A nanobody against a SUKH-3 domain protein

The target is a SUKH-3 domain-containing protein from Actinomycetes: MSEERERRWSAETDRVLRQVGWYPGRSVSTAEWENTLREHGGFEIHEAARRFLAEFGGLESTERGPGQTMARMGFTLDPTVAEWEEEIFDVLSEEAGTNLYPIGEADRRNLYLGIAPNGEVYVGMDSVTQLAETADEALEKLVEGIR

The binder starts as this nanobody, numbered sequentially rather than by an antibody scheme: EVQLQASGGGLVQAGGSLRLSCAASGRTFSIVPMAWFRQAPGKEREFVTAISWKRGSTSYTDSVKGRFTISRDNAKNTVYLEMNSLKPEDTAVYYCATKGLFSPPRRLFEERFDYWGQGTQVTVSS

Here is the predicted structure of the unmutated complex.
């Protein structure tokens, strides 16, 4: 009873994430990403970013077509897309009012994805929009085309 | 809209030193990273070093660590590469490069640099 009521996301989101390599309990090393971004941009990872990347880092989705309220966006959860982009992330963080750490890109490499220390997820390039209040919600929105 | 002019190359004996300069002109360059790449004959262009604007963070490819130093003078819109203990394998055309502030994400590192100088030749004789 209670286990079935505690799904993290829709069945469709679950199917897509598993298709691209996610599984319950997934945990990958974040060390190389952390070192690269520290050396090539002075980024300092916070715990919300480390937890996100340990579970979802390295995954890529190319799903296309109509979504629920907008077209589905492709995404890549590789934080090193922001290598040497600390000035962009300074702008995005200032506009969002929080310290964003890179977690990837969305919309065919048109937008950066960033995560705040409280777990909120943002998307942007020259301006920033909050995508979701949680990482799980953000992934569902990206997978299923939800505004 | 950014123009880069690299200079300071030349012929030098192994163990010698050179200082390269890269002057930027045009629209604002002072808020973006600057990098040096090099290309030896018959080889692909490779990253050498970069420096960020705000933090002044630097990174070096392993083969030049401890021998090369990158610095920038934001008031002059110029980046420098001090090359010491030069080796014949450092022989290459050296290019400076920079990016626009709002460049979209790129997977390949060198694709993130939108503006490139013409390059300056460095030749290290044995």
């Amino acid at each position: 009873m209670s286990e079935e009521r505690e799904r993290r996301w829709s069945a469709e989101t679950d199917r897509v994430l598993r298709q691209v390599g996610w599984y319950p309990g997934r945990s990958v090393s974040t060390a190389e990403w952390e070192n690269t971004l520290r050396e090539h941009g002075g980024f300092e990872i916070h715990e919300a970013a480390r937890r996100f990347l340990a579970e979802f880092g390295g995954l890529e989705s190319t799903e296309r077509g109509p979504g629920q309220t907008m077209a589905r966006m492709g995404f890549t959860l590789d934080p090193t897309v922001a290598e040497w982009e600390e000035e962009i992330f300074d702008v995005l963080s200032e506009e969002a009012g929080t310290n964003l750490y890179p977690i990837g890109e969305a919309d065919r490499r048109n937008l950066y994805l960033g995560i705040a220390p409280n777990g909120e997820v943002y998307v942007g390039m020259d301006s920033v929009t909050q995508l979701a209040e949680t990482a799980d919600e953000a992934l569902e929105k990206l997978v299923e085309g939800i505004r | 809209e950014v123009q880069l002019q690299a200079s300071g190359g030349g012929l030098v004996q192994a163990g010698g030193s050179l200082r390269l300069s890269c002057a930027a002109s045009g629209r604002t360059f002072s808020i973006v990273p600057m990098a040096w790449f090099r290309q030896a004959p018959g080889k692909e262009r490779e990253f050498v070093t970069a420096i960020s604007w705000k933090r002044g963070s630097t990174s070096y490819t392993d083969s030049v660590k401890g021998r090369f130093t990158i610095s920038r003078d934001n008031a002059k819109n110029t980046v420098y590469l001090e090359m010491n203990s030069l080796k014949p394998e450092d022989t290459a055309v050296y290019y400076c490069a920079t990016k626009g502030l709002f460049s979209p994400p790129r997977r390949l590192f060198e694709e993130r640099f939108d503006y490139w100088g013409q390059g300056t030749q460095v030749t290290v004789s044995s």

The target site centers on an acidic stretch, E83 to D90, with W84 in its midst. Around it lie the loop H40 to G42, the segment R109 to Y112, and M125 and D126. The nanobody reaches it through CDR2 and CDR3. All structures and binding effects here are model predictions, and experiments might show otherwise.

We begin with K54R/S59T/S103D/F109D, which is predicted to be strongly deleterious. In the starting design, binder S59 hydrogen-bonds to target H40, and binder F109 lies against target E83 and W84. The variant has no reliable pose, but two new carboxylates near an acidic surface are plausible culprits.

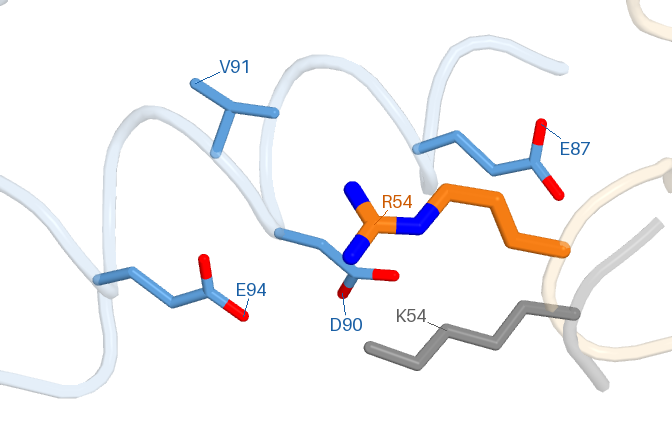
K54R near target E87 and D90, with the old side chain gray, the new one orange and target residues blue. Each close-up shows one of several predicted models, with close polar atoms joined by dashes; only those that persist from model to model count as bonds in the text.

P104W/P105F, in CDR3, is also predicted to be strongly deleterious. Binder P105 had nestled against target V81, E105 and R109 to Y112. No dependable pose emerges; two large rings may crowd that spot or reshape the loop.

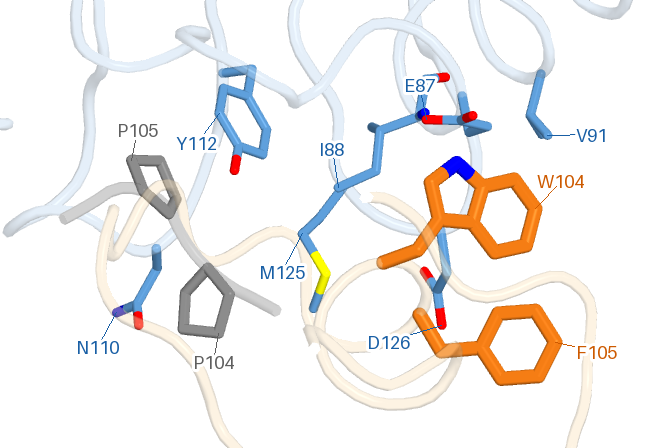
P104W/P105F laid onto the earlier pose, near target N110, Y112 and M125.

R55Q, in CDR2, comes out neutral in the prediction. The arginine lay against target E86 and formed a salt bridge with D90, whereas glutamine only grazes target G42. That bridge appears dispensable, and the starting design remains the running best.

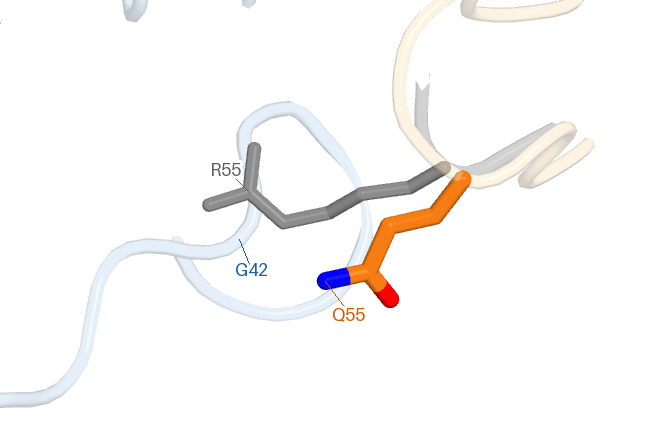
R55Q near target G42, with the old binder laid onto the new pose.

For T58K/R112E, the predicted effect is deleterious. Binder T58 hardly touched the target, but binder R112 paired with target E83 and hydrogen-bonded to the backbone nearby. The new pose is uncertain, though reversing that charge could well cause repulsion.

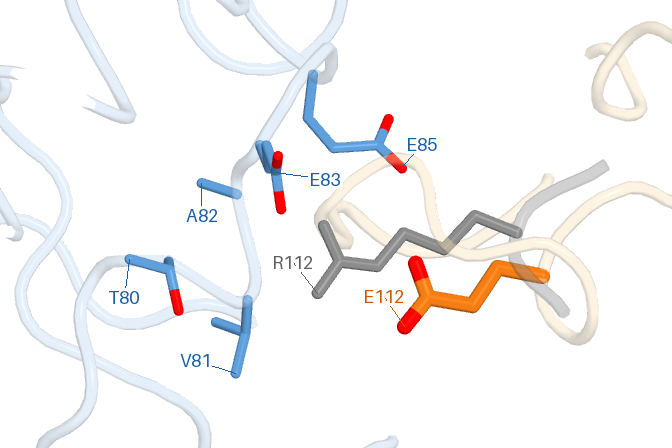
R112E laid onto the earlier pose, near target T80, V81, E83 and E85.

F102T on its own is predicted to be deleterious. This CDR3 phenylalanine rested on target M125 and D126. There is no trustworthy pose to inspect, but a small, polar threonine probably cannot cover the same surface.

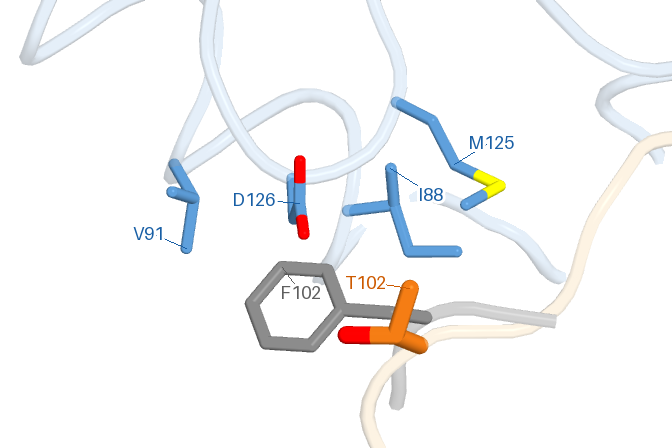
F102T near target I88, V91, M125 and D126.

The prediction for L101S/F102Y/R112Y is likewise deleterious. It removes the leucine lying against target E87, adds a hydroxyl to the ring beside target M125, and gives up the charge that paired with target E83. With no settled pose, we cannot apportion the blame.

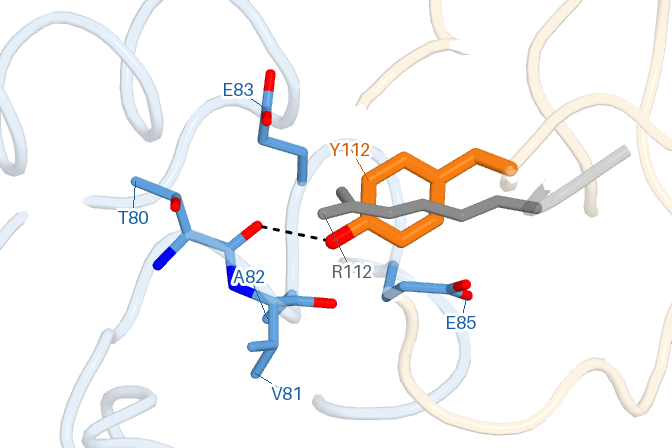
R112Y near target V81, E83 and E85.

R55Y/R106E is predicted to be deleterious. Binder R55 had the bridge to target D90, while binder R106 only brushed target V81 and R109. The variant cannot be placed reliably, and those contacts explain little, although the added negative charge may suit this site poorly.

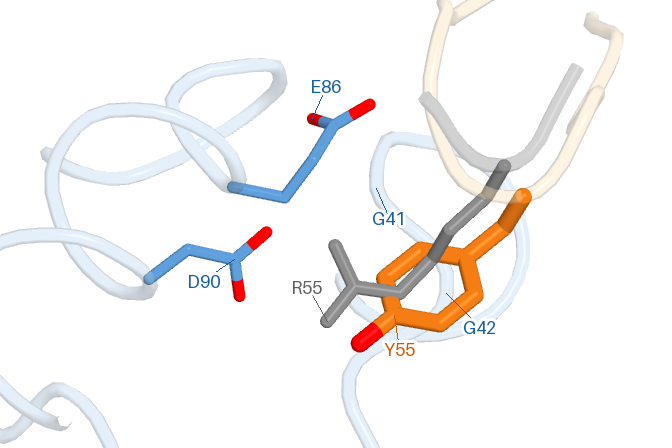
R55Y near target E86 and D90.

S57R/L108P is predicted to be beneficial and becomes the running best. In CDR2, a serine that scarcely reached the target gives way to an arginine that rests on target G41 and forms a salt bridge with E86. Binder position 108 makes no steady contact either way, though proline may stiffen CDR3. Meanwhile binder F102 gains target V91, and binder R112 pairs with target E85.

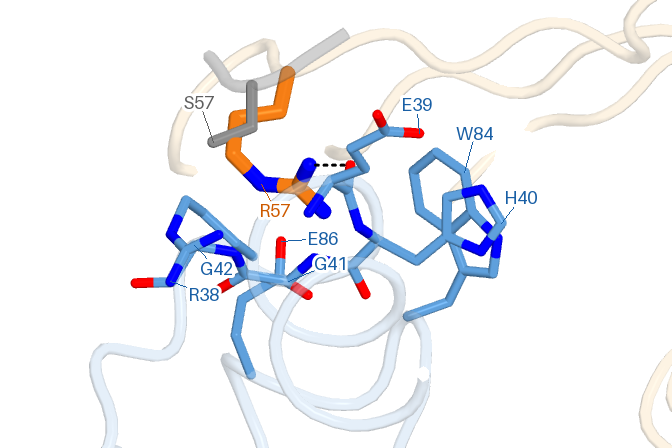
S57R near target G41, W84 and E86.

On that background, R57F/R112E is predicted to be strongly deleterious. Both arginines had salt bridges, to target E86 and E85 respectively. No convincing pose remains, perhaps because both pairs vanish and a glutamate now faces the acidic stretch.

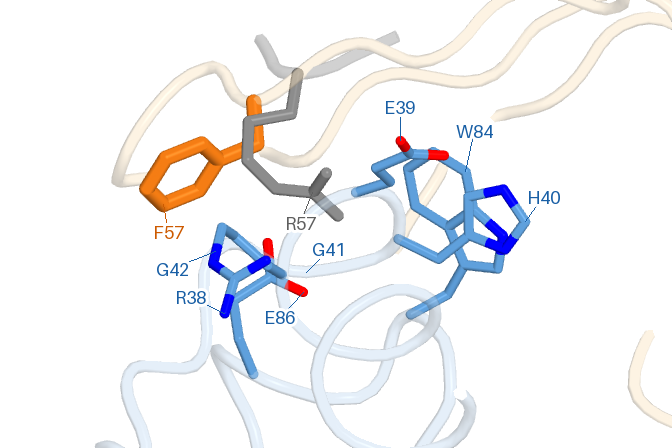
R57F near target G41, W84 and E86.

The model finds R57Q/K99Y/P104S/R107P beneficial, and all four substitutions carry forward. Q57 keeps the contact with target G41 but loses the bridge to E86. Binder positions 99 and 107 give up bridges to target E85 and D78, and S104 only skims target N110. These losses do not explain a gain. A rearranged CDR3 might, since binder R106 now lies against target E85 and Y112, pairs with E85 and hydrogen-bonds to R109 through the backbone.

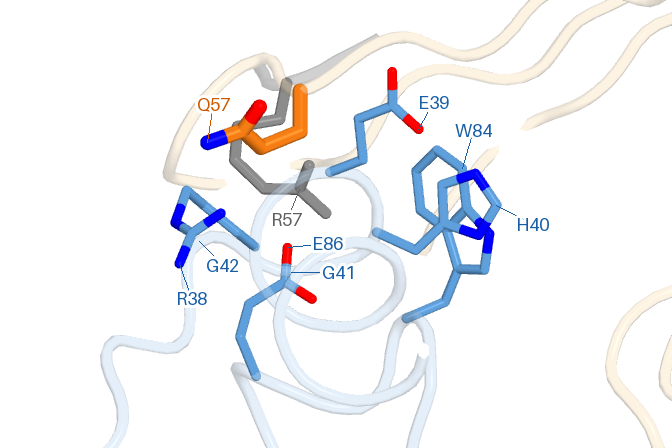
R57Q near target G41, W84 and E86.

W53I/P105T/R106E/P108Q is predicted to be strongly deleterious. Binder W53 only grazed target E87, but both prolines leaned on target R109, and binder R106 paired with target E85. The pose is unresolved; charge reversal and a looser loop are both reasonable suspects.

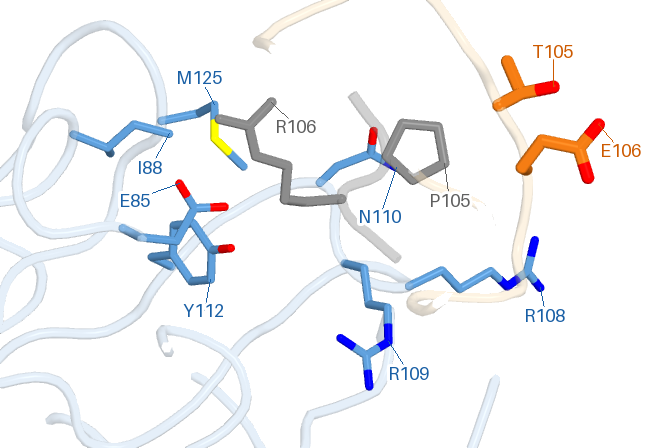
R106E/P105T laid onto the earlier pose, near target E85, R109 and Y112.

With Q57S/S104P/R106P, the prediction is again strongly deleterious. Binder P104 gains contacts along target R109 to Y112, but S57 barely reaches target G41. P106 retains only a contact with target R109, having neither the charge to pair with E85 nor a backbone NH to donate. The new packing apparently cannot make up for such losses.

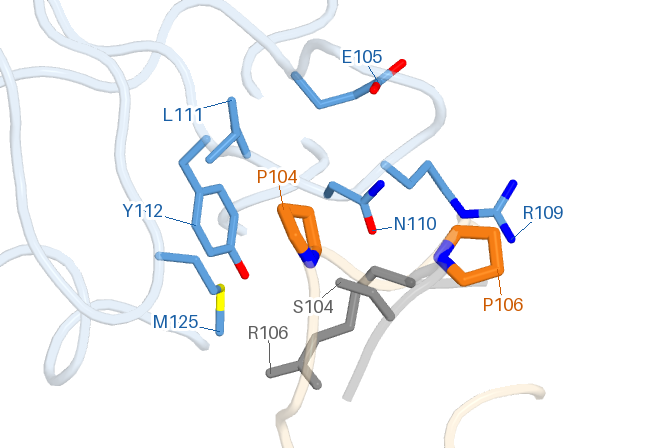
R106P/S104P near target R109, N110 and Y112, with the old binder laid onto the new pose.

T58P/L101F/R106H is predicted to be strongly deleterious too. It puts proline at a peripheral CDR2 position, enlarges the residue against target E87, and replaces the partner of target E85 with a shorter, mostly uncharged histidine. Without a credible pose, any of these could be responsible.

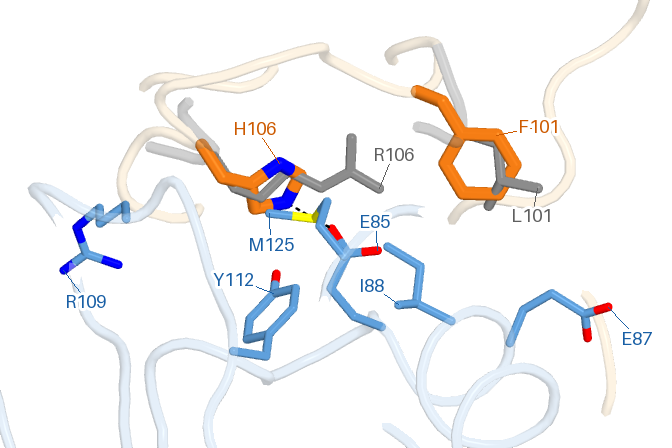
R106H/L101F near target E85, E87 and Y112.

F29S/Q57R/G100L is predicted to be beneficial, giving a new running best. Where glutamine rested only on target G41, R57 also lies against target H40 and W84, hydrogen-bonds to the E39 backbone and restores the bridge to E86. Binder positions 29 and 100 have no steady contact before or after. Arginine is therefore the likeliest contributor, although indirect effects remain possible.

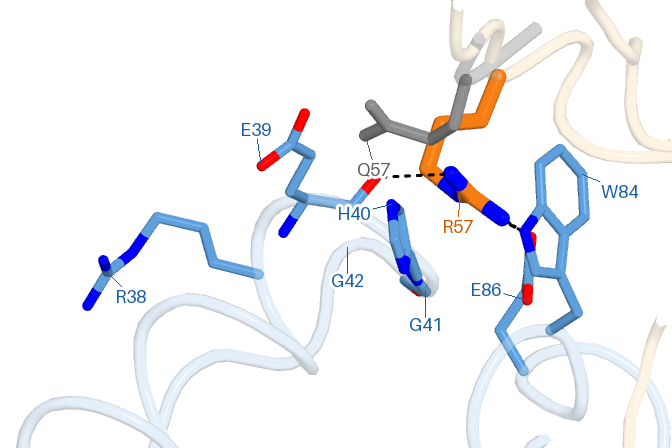
Q57R near target E39, H40, G41, W84 and E86.

For W53Y/F102I/R106H, we get a strongly deleterious prediction. Binder position 53 loses its backbone hydrogen bond to target E87. F102 had covered target I88, V91, M125 and D126, yet isoleucine holds none of them, suggesting that hydrophobicity alone is insufficient. H106 merely brushes target E85, with no salt bridge.

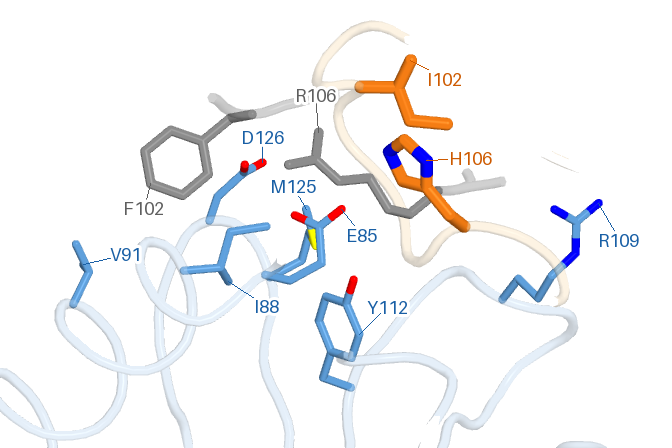
R106H/F102I near target E85, I88, V91 and M125.

R57S/S104P/R106P is predicted to be strongly deleterious. S57 finds a hydrogen bond to the target G42 backbone, but the bridges to target E86 and E85 go with the two arginines, which probably accounts for much of the loss. This time binder P104 makes no steady contact.

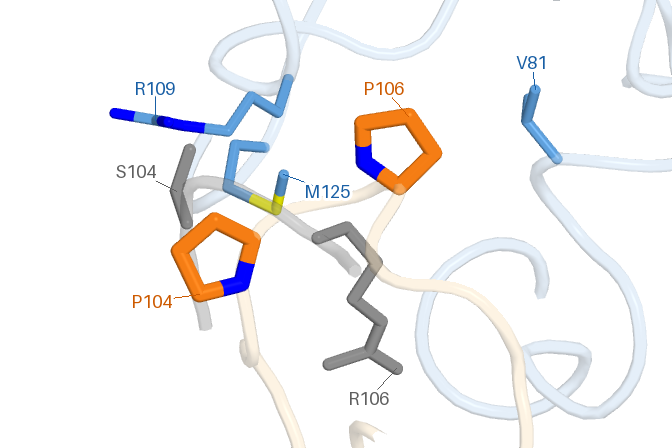
R106P/S104P near target V81, R109 and M125, with the old binder laid onto the new pose.

R55Y alone is predicted to be beneficial and joins the running best. Tyrosine keeps the contact with target E86, extends it to E87, and trades the salt bridge with D90 for a hydrogen bond. Broader packing may be the advantage, even as binder W53 and K54 lose backbone hydrogen bonds to target E87. This casts suspicion on R106E in the earlier pairing, though the background has changed.

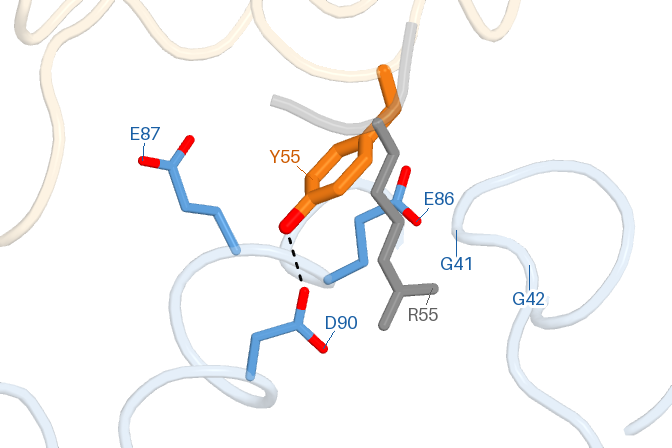
R55Y near target E86, E87 and D90.

Y55K/P105Y/R106Q has a strongly deleterious predicted effect. Lysine pairs with target D90 but gives up E87, and binder Y105 only skims target R109. Q106 keeps target Y112 while losing the bonds to E85 and R109. Binder F102 also slips off target I88, V91 and M125, suggesting a wider disturbance of CDR3.

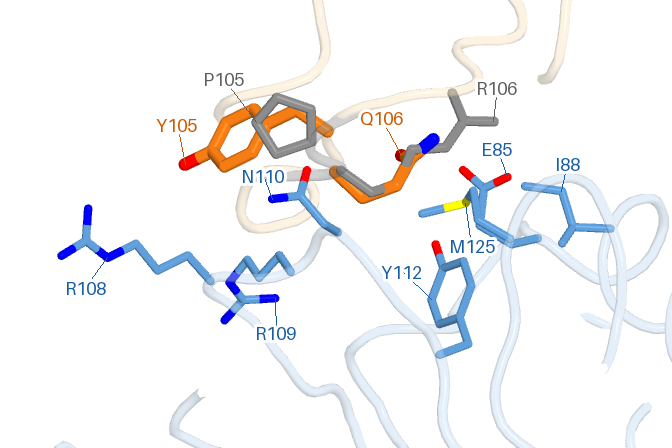
R106Q/P105Y near target E85, R109 and Y112.

The best design overall carries F29S/R55Y/S57R/K99Y/G100L/P104S/R107P/L108P, and is predicted to bind far better than the start, with a confidently modelled interface: EVQLQASGGGLVQAGGSLRLSCAASGRTSSIVPMAWFRQAPGKEREFVTAISWKYGRTSYTDSVKGRFTISRDNAKNTVYLEMNSLKPEDTAVYYCATYLLFSSPRPPFEERFDYWGQGTQVTVSS

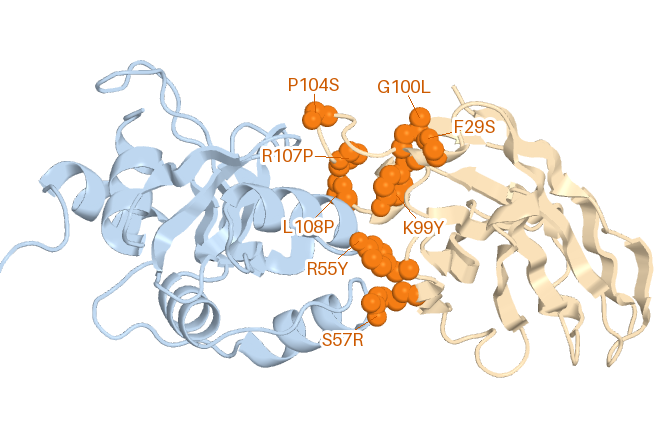
The final complex, with the target pale blue, the binder pale orange and side chains that differ from the start as orange spheres.

So what does this target want? The predictions favor arginines at binder positions 57, 106 and 112, meeting target E86 and E85, although none was tested alone. They favor phenylalanine at 102, over target I88, V91 and M125, and tyrosine at 55, where packing and a hydrogen bond to target D90 appear to serve better than a charge. In the modelled complex, binder P33, A50, S52, S59 and F109 surround target W84, while binder P105 and P108 rest on target R109. The predictions argue against new acidic residues in CDR3, a smaller side chain at 102, and combinations that replace P105 or R106.